# Mutating a minibinder against an HPr domain protein

The target is an HPr domain-containing protein from Bacillaceae, and the sequence shown may be just one domain of it. The site spans helices and adjoining loops, with both hydrophobic and polar side chains.

Target sequence: MRVKDLTITRLFTINTFIEVANHANKFESDIFIVGPNFKTDAKSLLGLLATIQTGTNIRIVAAGEDEEEAIKECIKLFL

Starting minibinder, 94 residues: MSSRLKRIVDKILDLLEKVLERVKNRDEGLAEAVKSLLKVVKSVEEKGLDEDEFIDEFLDVLKKQFAKQGFERIVFDLFKRDILDIIEEVRKED

A model of the two together, with the target as the first chain:
């Protein structure tokens, strides 16, 4: 399991949410985004749309065979 | 309506209302599509739809709205998958 804490600095538009979900789906690992009052699947477009905002402090959690690559790529998607 | 259908409807309603609040001033096409889907969800009890009828009507409206708004295939596929996952999760609970 790999974990990274960060503040979302990237402007999130509808296309940004699509990009995150699409890229996260390329990995076998489970990928969760944990915020102050939510936990959402990074592979779920509707989950991301319902929860993610620029400026939020989040914890990215990746767990699986490709977790090292998954966490590395997911960090880039939120910055 | 059945207990299972009520759980499906309640979960989809809650999710879509959250999504609408987040997109309504940011993406006019997606907001319109979500509003149309919410109308289907809110009408289930009044129309007396069963589970299969609800799923058919919801997916039909989803397809028509996404075609009308010109969304790419990947957006439709991701949206549809999230909805079907909710339905299957509730079905497994029974």
């Amino acid at each position: 399991m790999r974990v990274k804490d960060l503040t979302i600095t990237r402007l999130f538009t509808i296309n940004t949410f699509i990009e995150v979900a699409n890229h996260a789906n390329k990995f076998e690992s489970d990928i969760f985004i944990v915020g102050p009052n939510f936990k959402t699947d990074a592979k779920s477009l509707l989950g991301l749309l319902a929860t993610i905002q620029t400026g939020t402090n989040i914890r990215i959690v990746a767990a699986g065979e490709d977790e090292e690559e998954a966490i590395k790529e997911c960090i880039k998607l939120f910055l | 309506m059945s207990s299972r259908l009520k759980r499906i409807v309640d979960k989809i309603l809650d999710l879509l209302e959250k999504v609408l609040e987040r997109v309504k001033n940011r993406d006019e096409g997606l907001a319109e599509a979500v509003k149309s889907l919410l109308k289907v969800v809110k009408s289930v009890e009044e129309k007396g739809l069963d589970e299969d009828e609800f799923i058919d009507e919801f997916l039909d409206v989803l397809k028509k709205q996404f075609a009308k708004q010109g969304f790419e295939r990947i957006v439709f596929d991701l949206f549809k998958r999230d909805i079907l996952d909710i339905i299957e999760e509730v079905r497994k609970e029974d």

All structures and binding effects described here are predicted by computation rather than measured in a laboratory. Each step makes one binder mutation in the parent sequence, meaning the best design so far, and is compared with it.

## 1. What does K63R do in helix 3?

Predicted binding stays about the same. Neither lysine nor arginine makes steady contact with the target from here, and the parent sequence keeps K63.

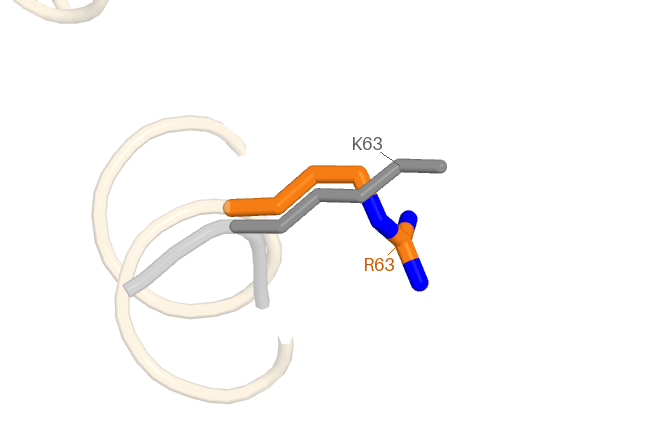
K63R, with the old side chain gray and the new one orange; target residues, blue in close-ups, are too distant to appear here. In every panel, a dashed line is a polar contact in that particular model; the discussion ignores those that don't recur across predictions.

## 2. How does V23I in helix 1 fare?

The mutant is predicted to bind more tightly and becomes the parent sequence. Like valine, isoleucine rests against target I14, and its extra carbon may fill this hydrophobic spot better. Elsewhere, binder L78 gains contact with target A21.

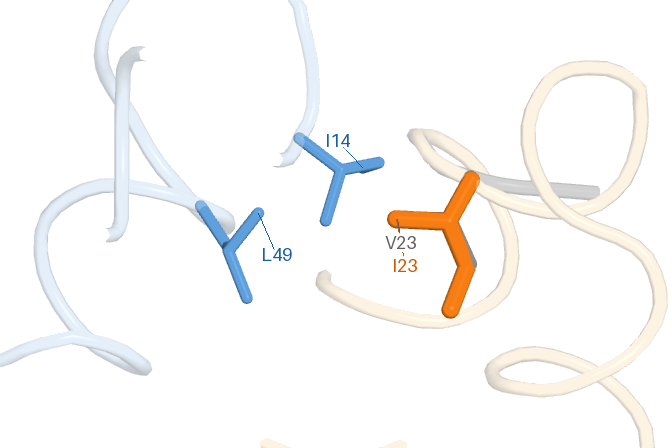
V23I beside target I14 and L49.

## 3. What happens when R26E reverses a charge in helix 1?

The modelled interaction gets stronger, and E26 is carried forward. Arginine only grazes target F12 and F17, whereas glutamate lies against T13 and I14 and hydrogen-bonds to the I14 backbone. A carboxylate can accept a bond from a backbone NH, which probably suits this spot.

Binder R22 also moves its backbone hydrogen bond from target I52 to F12 and meets L49, while binder K18 replaces V19 against target A50.

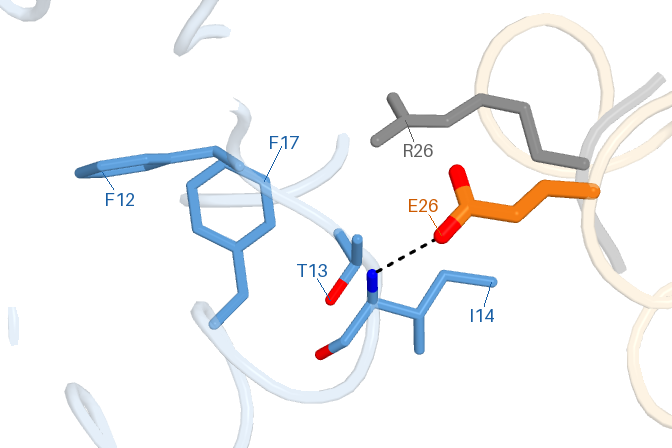
R26E with target F12, T13, I14 and F17.

## 4. Does the loop mutation E72S matter?

It leaves predicted binding essentially unchanged. Neither side chain engages the target consistently, and E72 stays.

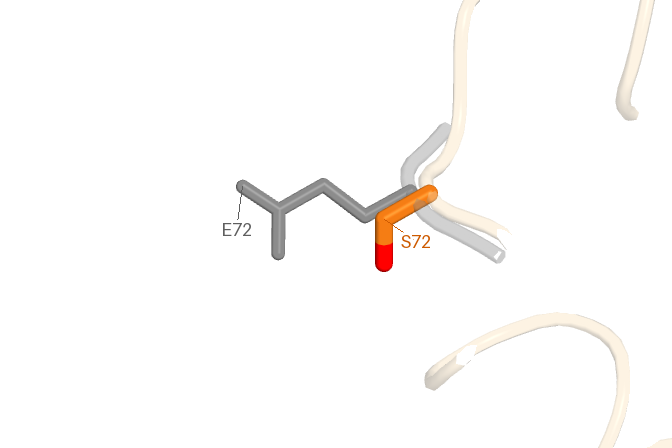
E72S, with no target residue near enough to draw.

## 5. What is the effect of L30R in helix 2?

It is predicted to impair binding severely, so L30 is retained. Arginine still touches target I14, but likely at the cost of placing a charge against a hydrophobic surface. Binder I23 also loses target L49, and binder R22 trades its backbone bond to target F12 for bonds to L49 and I52.

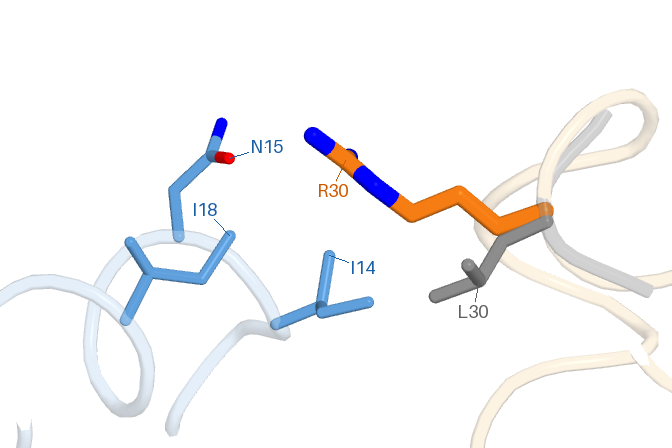
L30R near target I14, N15 and I18.

## 6. What comes of R81S in helix 4?

The modelled interaction is about as strong as before, and the parent sequence stands. Arginine hydrogen-bonds to target N25 and the K43 backbone, while serine has no lasting contact. Those bonds seem to add little, perhaps because water can replace them.

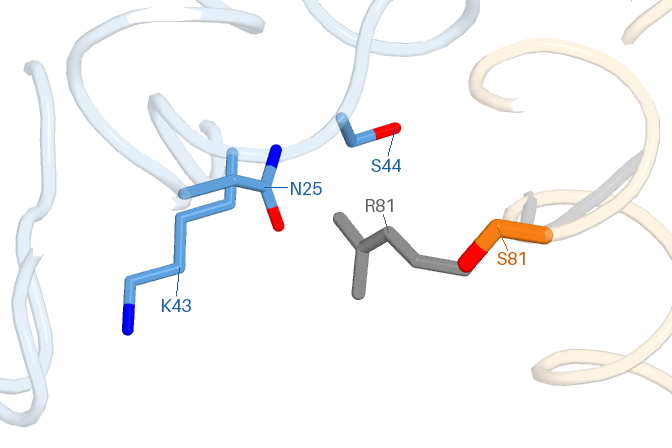
R81S with target N25, K43 and S44.

## 7. How does E26V compare with the parent sequence?

This variant is predicted to bind more weakly, so E26 remains. Valine still meets target I14, but loses T13 and the backbone hydrogen bond. Binder R22 also lets go of target F12 and L49, and binder K18 of target A50. This suggests that glutamate contributes something beyond removing the original arginine.

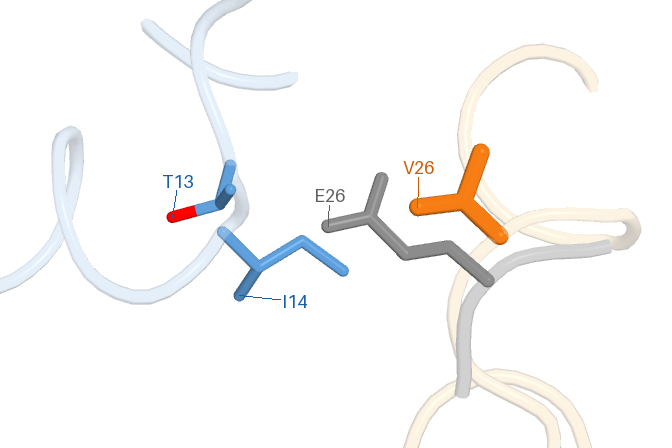
E26V beside target T13 and I14.

## 8. What happens when D82N removes a charge from helix 4?

The change is computed to be unfavorable and is dropped. Aspartate hydrogen-bonds to target S44 and to the backbone of L45 and L46. Asparagine keeps these contacts except the bond to L45. Backbone NH groups at the start of this target helix probably prefer a negative group whose oxygens can both accept bonds.

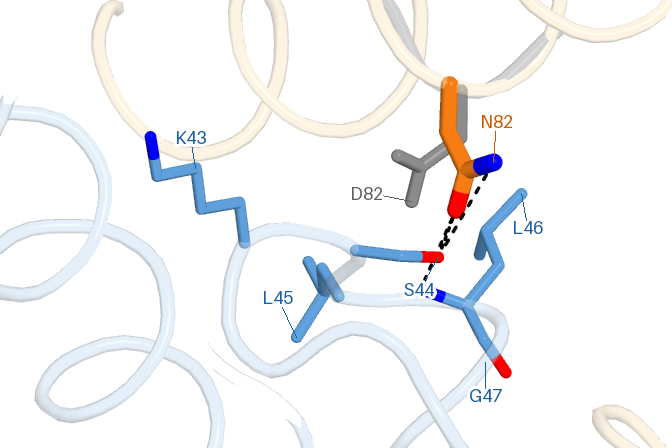
D82N with target S44, L45, L46 and their neighbors.

## 9. What does R22E do in helix 1?

The modelled interaction gets weaker, and R22 stays. Glutamate finds a hydrogen bond to target Q53, but gives up the F12 backbone bond and the L49 contact. Unlike arginine, it cannot donate a bond to a backbone carbonyl. Binder K18, I23 and E26 lose contacts too, which may add to the cost.

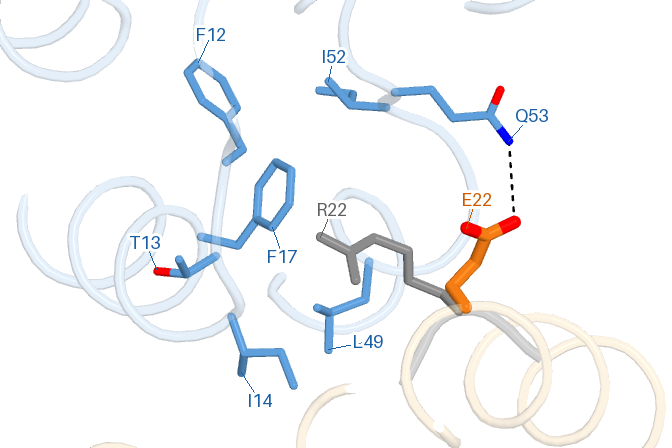
R22E among target residues including F12, L49 and Q53.

## 10. Does L15I in helix 1 make a difference?

Hardly any is predicted, and L15 is kept. Both isomers sit against target L46, so this contact appears to tolerate either branching pattern.

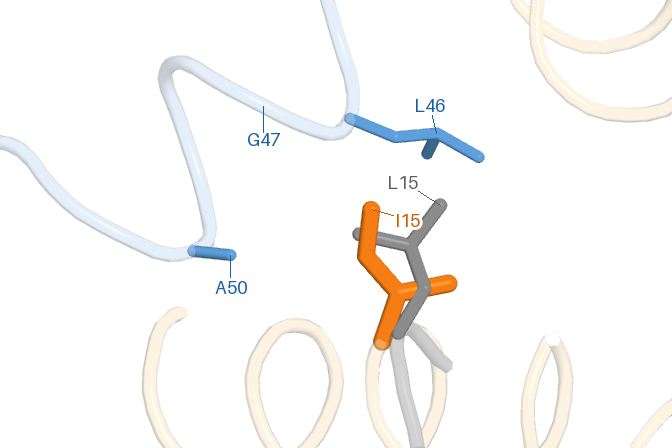
L15I near target L46, G47 and A50.

## 11. How does the aromatic substitution R22Y fare?

It is predicted to impair binding and is not adopted. Tyrosine preserves the target F12 backbone bond and L49 contact, and even adds F17, so its own contacts do not explain the result. The ring may unsettle its neighbors: binder I23 loses target L49, and binder E26 loses target T13 and the I14 backbone bond.

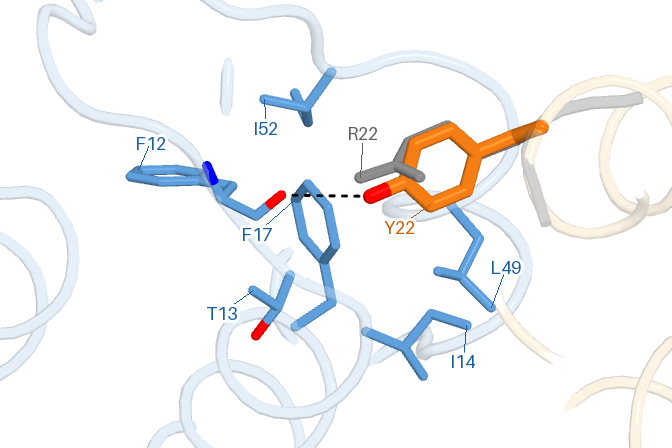
R22Y with target residues including F12, F17 and L49.

## 12. What about R22L?

Leucine here is computed to be strongly unfavorable, so the parent sequence keeps R22. The contact with target L49 survives, but the shorter, nonpolar side chain cannot hydrogen-bond to F12. Binder V19 also parts from target L46, and binder I23 from target I14 and L49, suggesting that helix 1 sits less snugly.

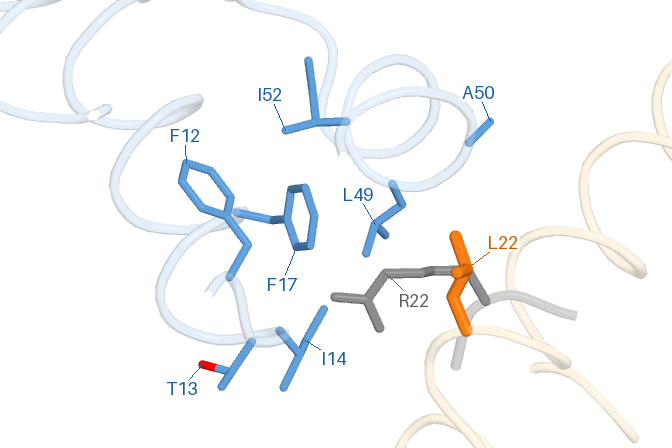
R22L amid target residues including F12, I14 and L49.

## 13. What follows from I74N in helix 4?

Modelled binding holds roughly level, and I74 remains. Isoleucine leans on target N22, whereas asparagine hydrogen-bonds to it. Beside this polar residue, either kind of contact seems to serve.

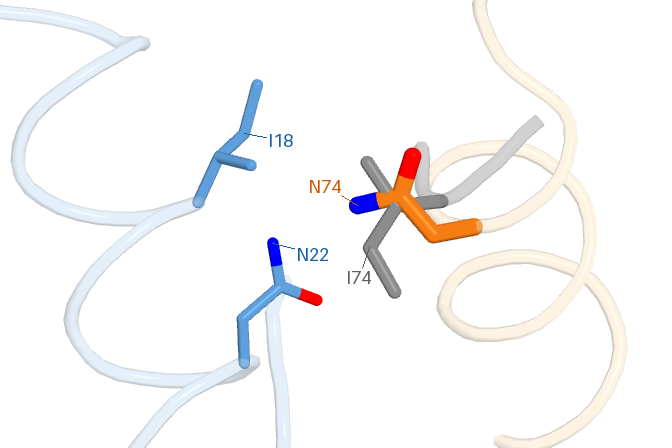
I74N beside target I18 and N22.

## 14. What does the charge reversal D82R do?

The mutant is predicted to bind far more weakly and is discarded. Its placement on the target is too uncertain for new contacts to be described. A long, positive side chain is plausibly a poor match for the target S44 hydroxyl and the backbone NH groups that aspartate engages.

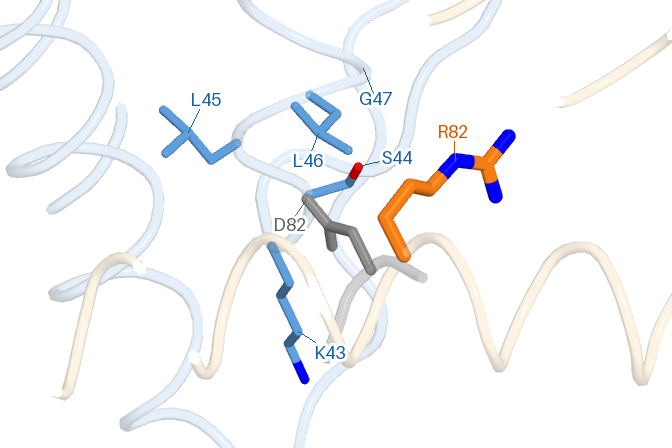
D82R with target K43 through G47.

## 15. How does I23L compare?

The modelled interaction weakens, so I23 is retained. Isoleucine in the parent sequence touches both target I14 and L49, while leucine reaches only I14. Binder E26 also loses target T13, and binder L30 loses target I14. The isomers are the same size, so shape probably makes the difference.

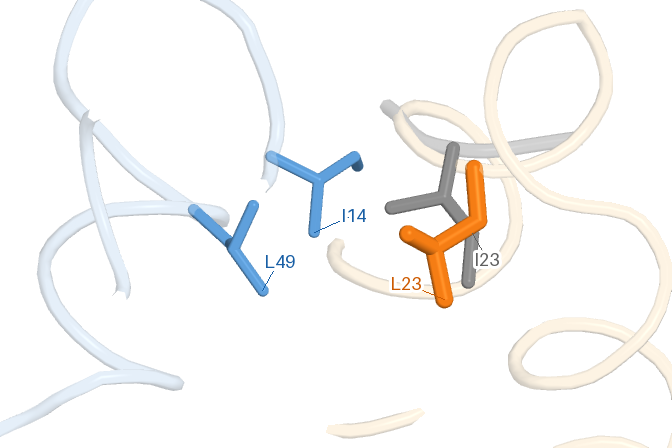
I23L with target I14 and L49.

## 16. What is the effect of L78R in helix 4?

It is predicted to impair binding, and L78 stays. Leucine fits against target A21, N22 and L45. Arginine keeps L45, reaches N25 and hydrogen-bonds to N22, but leaves A21. The new bond apparently does not repay the loss of a compact hydrophobic fit.

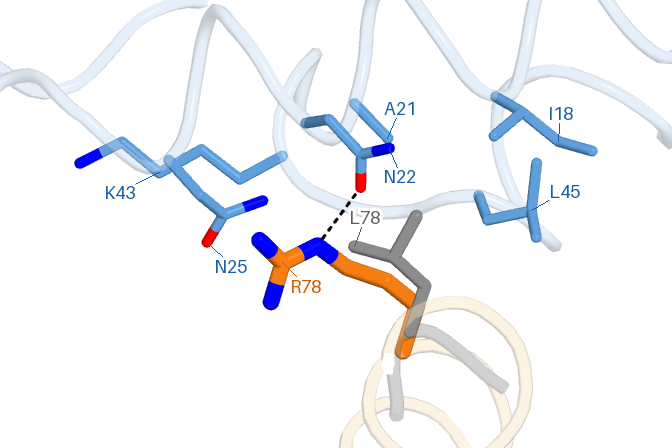
L78R near target residues including A21, N22, N25 and L45.

## What does this target want from a binder?

The best design overall carries V23I and R26E. It is predicted to bind more tightly than the starting design, and its interface is modelled with confidence.

Final sequence: MSSRLKRIVDKILDLLEKVLERIKNEDEGLAEAVKSLLKVVKSVEEKGLDEDEFIDEFLDVLKKQFAKQGFERIVFDLFKRDILDIIEEVRKED

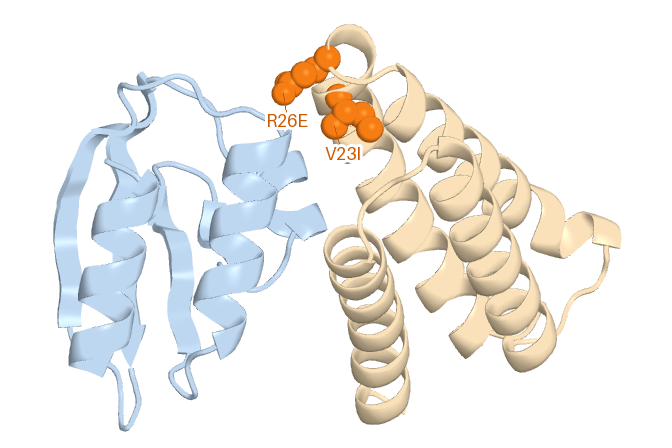
The final complex, with the target pale blue, the binder pale orange and the mutated side chains, I23 and E26, as orange spheres.

The predictions favor hydrophobic cover from binder helices 1, 2 and 4. That means isoleucine at 23 against target I14 and L49, leucine at 30 against I14, and leucine at 78 against A21 and L45. Binder L15, V19, F79 and I83 surround target L46, though only L15 is varied here.

They also favor polar side chains that bond to the target's backbone: binder R22 to target F12, binder E26 to target I14, and binder D82 to target L45 and L46. Binder positions 15, 63, 72, 74 and 81 tolerate the substitutions tried.

The changes to avoid most, by these predictions, are arginine at binder position 30 or 82 and leucine at 22. A new hydrogen bond is no assurance of better modelled binding when it displaces existing contacts, as R22E and L78R illustrate.